# Reviewing a minibinder against a VapC45 PIN-like domain

A lone tyrosine is the only aromatic residue at this binding site, where it sits on a strand among aliphatic side chains and a border rich in arginine. The target is a VapC45 PIN-like domain-containing protein from Micrococcales, and the binder is a 93-residue miniprotein.

Target sequence: MARGFAPVYFTDENALGLGKLLRRKGRDDVVYPGHESLPEVPLGTLDLDWMNVIGVRGYIVLTRDRRIRTRPAELLAYRENGIRSV

Starting binder: SDELVDMIIIVLDIFPLLSESYYEPLREIYLNLVSMLDKGGKISKKDERAFRNALRNLLNSVDNDPNISEKNKREVRKKVRRMARDFKKVLAQ

Folding the sequences together gives this model.
């Protein structure tokens, strides 16, 4: 089992303020739309587009809204893109 | 509010100590904290119960898992205790 790799966390635009706050508190393992390390995910990127990028990169998605986990279409998109979500 | 953000940071620090099988229980703790942060400081009895239950369930699972090193079990316990202390401060506000 590959232990010791530090995860990278992604906050979507609904959690952008939280993502920026976490970085301000020193968490450089948190990224979000518009961050320089994600040129493929500028601000305004549609959910389906960033889910593909984030799924490929293996980042852990930090959401702000419990509803994203209760809607069937959104759960399907998460699974189809291999999203590692909290 | 500062305490809630500090507790979210603690959750992020727990992730690398545990395998991916723990992401679901860690997600529950994280989402409870985000919900409290979104509510601006008023914490219902239901919120308090859900958060404490999620912490207890995490500790029980970790303590009983033979695949987690004793070092990592100690680190998780320490971090959970710190979250519980921070939570008491939030409740006192």
């Amino acid at each position: 089992m590959a232990r010791g790799f530090a995860p990278v966390y992604f906050t979507d635009e609904n959690a952008l303020g939280l993502g920026k706050l976490l970085r301000r508190k020193g968490r450089d393992d948190v990224v979000y739309p518009g961050h320089e390390s994600l040129p493929e995910v500028p601000l305004g990127t549609l959910d389906l587009d960033w889910m593909n990028v984030i799924g490929v990169r293996g980042y852990i998605v930090l959401t702000r809204d419990r509803r994203i986990r209760t809607r069937p279409a959104e759960l399907l998109a998460y699974r189809e893109n291999g999203i590692r979500s909290v | 509010s500062d305490e809630l953000v500090d507790m979210i940071i603690i959750v992020l620090d727990i992730f690398p100590l545990l395998s991916e099988s723990y992401y679901e229980p860690l997600r529950e703790i994280y989402l409870n904290l985000v919900s409290m942060l979104d509510k601006g400081g008023k914490i219902s009895k239901k919120d308090e119960r859900a958060f404490r239950n999620a912490l207890r369930n995490l500790l029980n699972s970790v303590d009983n898992d033979p695949n987690i090193s004793e070092k990592n079990k100690r680190e998780v316990r320490k971090k959970v205790r710190r979250m519980a202390r921070d939570f008491k401060k939030v409740l006192a506000q």

All structures and binding outcomes here are computed, and none has been measured.

The binder's first helix lies against that tyrosine, Y9, and the target's L21, L22, K25 and R27. Its second helix covers the target's L18, I60, L62 and V86 and forms salt bridges with R64, R66, R69 and R84. Each mutant is compared with the baseline, the best design so far. Edits always name binder residues.

## E28→Y

If E28→Y is introduced, binding is predicted to weaken. On the second helix, E28 forms a salt bridge with the target's R66, whereas tyrosine finds no steady partner. Losing that charge pair is the likely cost, although some packing elsewhere also disappears. The baseline keeps E28.

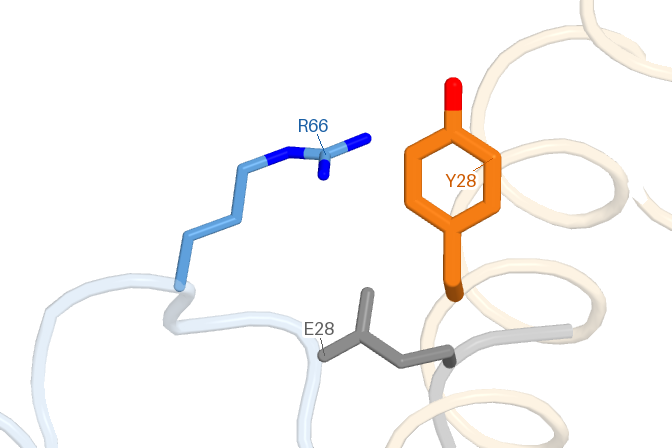
E28→Y beside target R66, with the old side chain gray, the new one orange and target residues blue. These views use one predicted model apiece and draw its polar contacts as dashes; a bond that most other predictions lack is treated as absent in the text.

## L31→V

The predicted effect of L31→V on binding is unfavorable. Both side chains rest against the target's R66, but the mutant loses the neighboring salt bridge from binder E28. The shorter valine may support this part of the second helix less well. Leucine stays.

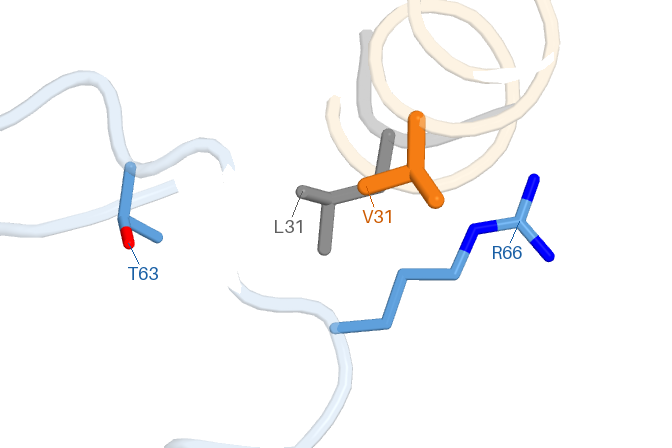
L31→V with target T63 and R66.

## Y30→W

Y30→W is favorable for modelled binding. The tyrosine sits against the target's L18, L62 and V86 and hydrogen-bonds to the backbone of T63. Tryptophan keeps these contacts except the one with V86, and its larger ring plausibly fills the hydrophobic surface better while still offering a donor. Binder E20 and Y23 also gain packing against target R84. This mutant becomes the baseline.

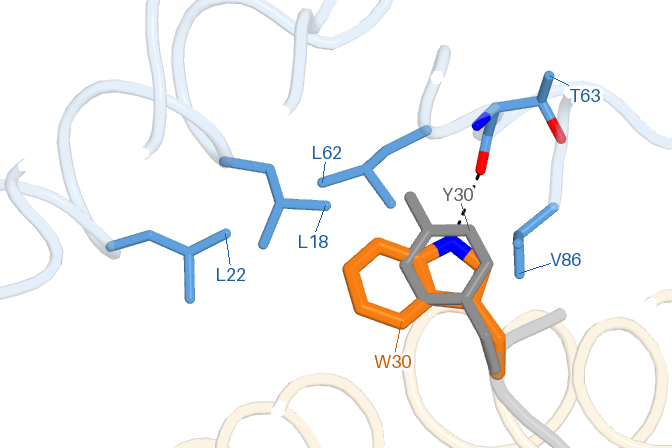
Y30→W among target L18, L22, L62, T63 and V86.

## E24→D and E28→L

Once E24→D and E28→L are in the sequence, predicted affinity is lower. The glutamates pair with the target's R69 and R66 respectively, and neither replacement holds a steady contact. Aspartate may be too short and leucine has no charge, but their separate costs are unknown. Both glutamates stay.

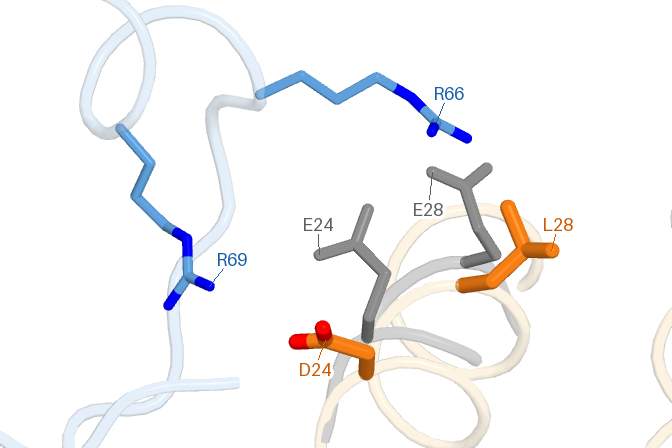
E24→D and E28→L with target R66 and R69.

## N32→Q

With N32→Q introduced, binding is expected to weaken. Asparagine hydrogen-bonds to the target's R66, which glutamine only grazes. The extra methylene probably misplaces the amide, and contacts with target R84 and S85 also fall away. N32 is retained.

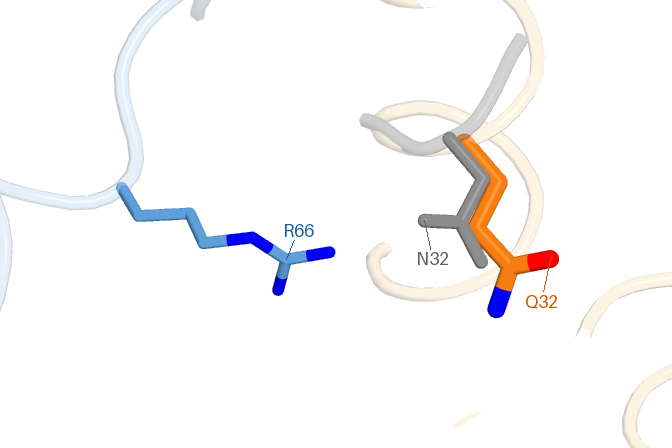
N32→Q beside target R66.

## V5→L and W30→F

Together, V5→L and W30→F have an unfavorable predicted effect. On the first helix, leucine adds the target's L22 to valine's contacts with L21 and K25. Phenylalanine covers target L18, L62 and V86 but cannot hydrogen-bond to the T63 backbone. That loss is a plausible cause, though the pairing prevents firm attribution. Neither edit is kept.

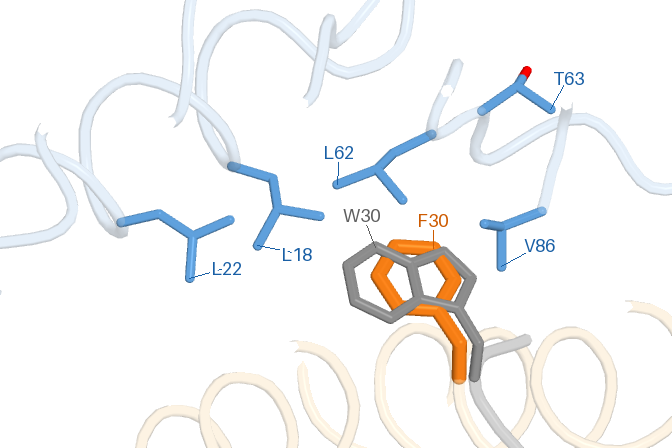
W30→F among target L18, L22, L62, T63 and V86.

## L12→I and E20→M

L12→I with E20→M is about neutral for computed binding. Isoleucine keeps leucine's packing against the target's Y9, L22 and L62, loses target R27 and gains a backbone hydrogen bond to Y9. Methionine lies along target R84 as glutamate does. Both edits may be tolerated, or their effects may cancel. The baseline stands.

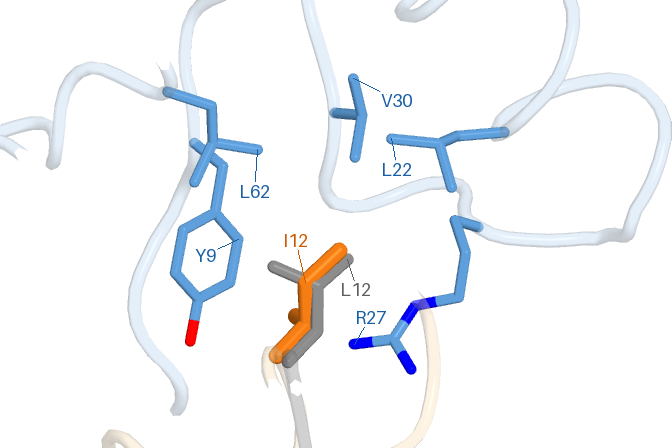
L12→I with target Y9, L22, R27, V30 and L62.

## I9→M

Once I9→M is in place, predicted affinity is essentially unchanged. Isoleucine touches the target's K25 and R27, and methionine also reaches L22. Binder L12 meanwhile loses its contact with that leucine, so packing may simply be redistributed along the first helix. I9 stays.

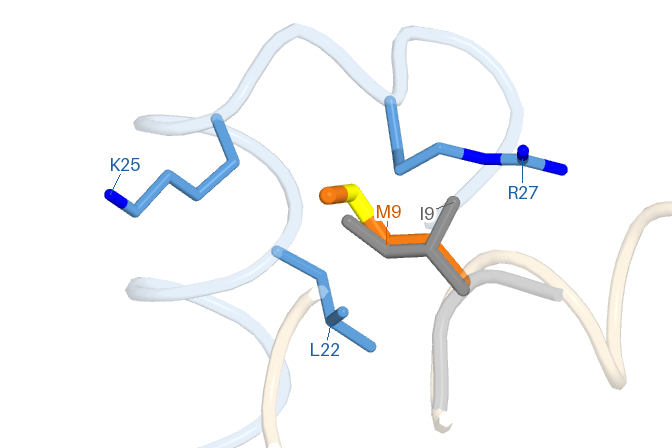
I9→M with target L22, K25 and R27.

## Y23→F and L31→H

If Y23→F and L31→H are introduced, binding is predicted to improve. Tyrosine rests on the target's R84, while phenylalanine also reaches I60 and V86, a greasy surface that may suit a ring without a hydroxyl. Histidine keeps leucine's contact with target R66 and trades R64 for packing and a hydrogen bond at T63. Either edit could account for the gain, and both enter the baseline.

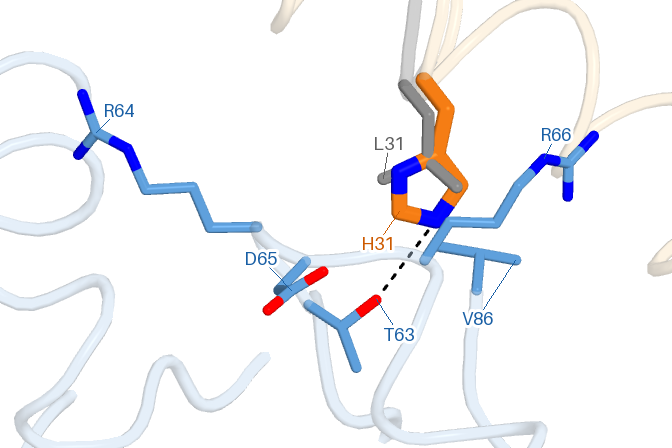
L31→H with target T63, R64, D65, R66 and V86.

## E20→D

The computed effect of E20→D on binding is favorable. Glutamate only packs against the target's R84 in the baseline, whereas aspartate forms a salt bridge with it. Binder F15 also gains target I60, and binder F23 gains S85, suggesting that the shorter acid lets this region settle more snugly. D20 is carried forward.

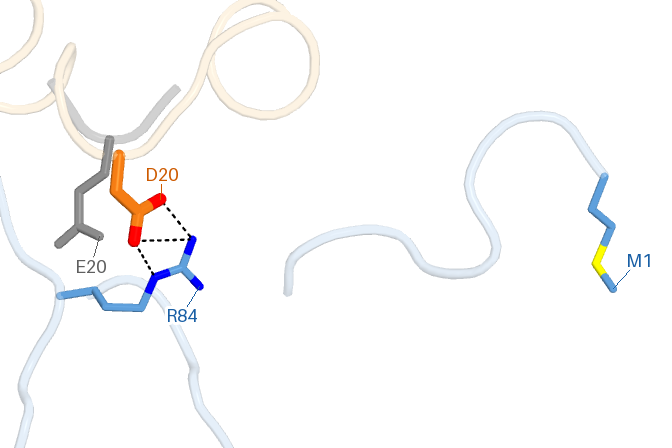
E20→D with target M1 and R84.

## D20→E and K39→R

D20→E with K39→R is unfavorable for predicted binding. Neither residue at position 39 makes steady contact with the target. The restored glutamate does form a salt bridge with target R84, yet the neighboring contacts with I60 and S85 that came with aspartate vanish. Fit therefore seems to matter beyond charge pairing, though K39→R may contribute. The baseline is unchanged.

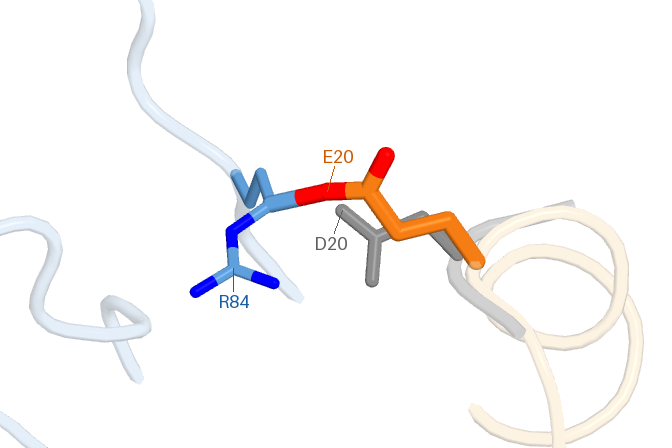
D20→E beside target R84.

## P16→Q

Once P16→Q is in the sequence, expected affinity is lower. Both residues touch the target's P7 from the end of the first helix, so the direct contact does not explain the result. Proline's rigidity may help position binder F15 and F23, which lose target I60 and S85 respectively in the mutant. P16 stays.

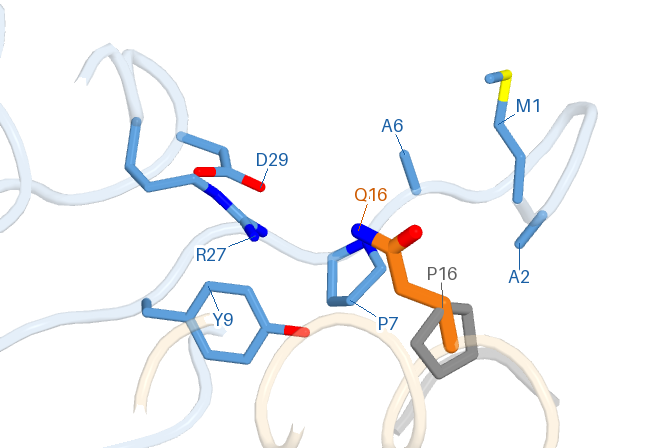
P16→Q with nearby target residues, including A6, P7 and Y9.

## I9→M on the current baseline

If I9→M is introduced here, predicted binding stays about the same. Methionine keeps isoleucine's contacts with the target's L22 and K25 and adds packing and a backbone hydrogen bond at target R27. Binder L12 again loses target L22, which may offset the gain. Isoleucine remains.

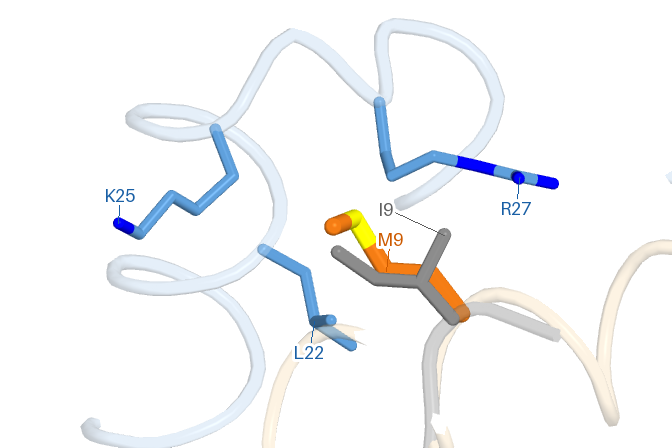
I9→M with target L22, K25 and R27.

## D38→L

The modelled effect of D38→L on binding is roughly nil. Late in the second helix, aspartate's salt bridge with the target's R64 gives way to leucine packing against the same residue. Arginine offers a hydrocarbon stem as well as a charge, which may be why either serves. The baseline keeps D38.

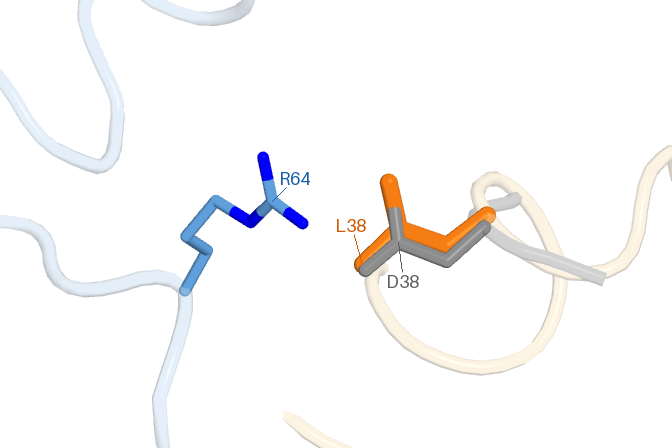
D38→L beside target R64.

## R27→M

R27→M is unfavorable for predicted binding. Despite the like charge of the target's R69, the binder's arginine packs against R69 and V86 and hydrogen-bonds to the S85 backbone. Methionine instead contacts target L62 and T70, the binder shifts, and its D20 loses the salt bridge to R84. The arginine appears to help fix the orientation, and it stays.

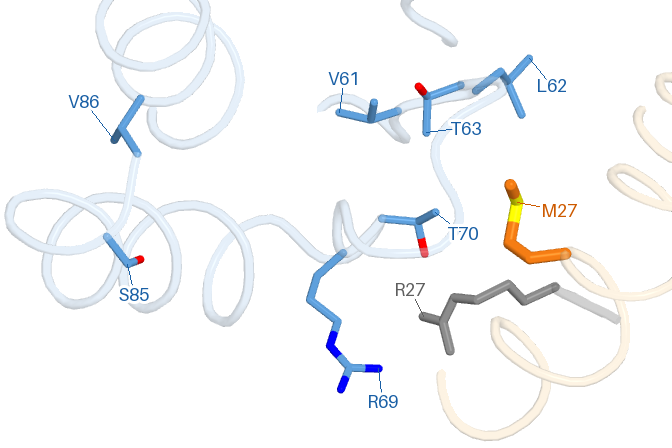
R27→M with target residues including L62, R69, T70, S85 and V86.

## F23→V

With F23→V in the sequence, computed affinity is lower. Phenylalanine lies against the target's I60, R84 and S85, while valine merely brushes S85 and V86. It is probably too small to cover this patch, and F23 is retained.

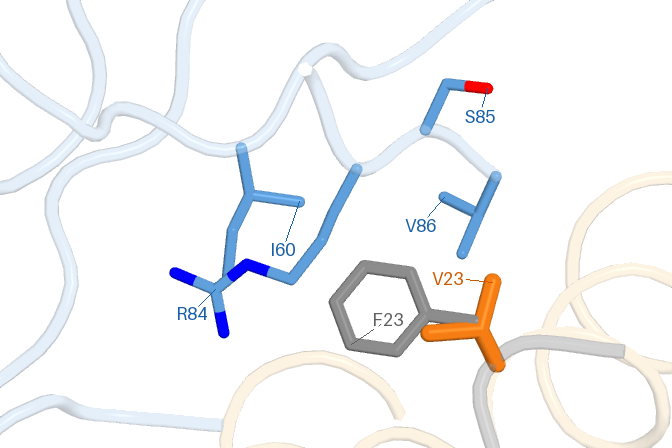
F23→V with target I60, R84, S85 and V86.

## The resulting design

The best design combines E20→D, Y23→F, Y30→W and L31→H. Its predicted binding is far better than the starting binder's, and the interface is modelled with confidence.

Final binder: SDELVDMIIIVLDIFPLLSDSYFEPLREIWHNLVSMLDKGGKISKKDERAFRNALRNLLNSVDNDPNISEKNKREVRKKVRRMARDFKKVLAQ

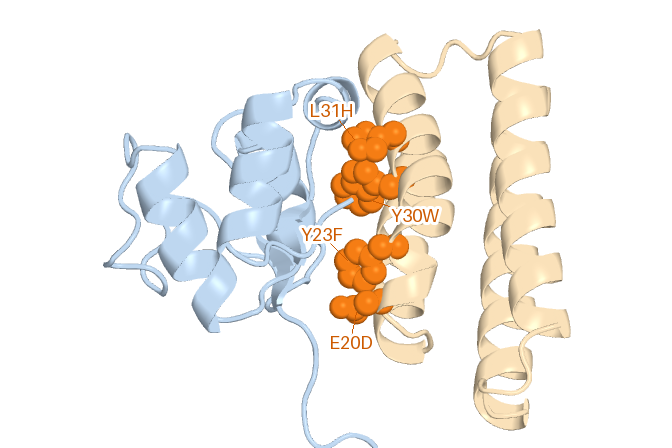
The final complex, with the target pale blue, the binder pale orange and the side chains changed from the start as orange spheres.

## What this target wants from a binder

The predictions favor large rings on the second helix: W30 over the target's L18, L62 and V86, with a hydrogen bond to the T63 backbone, and F23 against I60 and R84. Binder H31 adds a polar contact with T63, though its benefit is seen only alongside F23. On the first helix, hydrophobic V5, I9, L12 and F15 cover the target's L21, L22, Y9 and I60, with P16 preferred to glutamine beside target P7.

Around this core, the predictions favor a short acid at binder position 20 for target R84, glutamate at 28 for R66, and asparagine over glutamine at 32. The binder's R27 is worth keeping despite the nearby positive charge. Positions 9 and 38 look more forgiving, accepting methionine and leucine respectively.

The edits to avoid, as modelled, are shrinking position 23 or 31 to valine, replacing E28 with a hydrophobic residue, and swapping the binder's R27 for methionine. Removing the donor at position 30 and shortening E24 are also suspect, although each is tested only alongside another edit.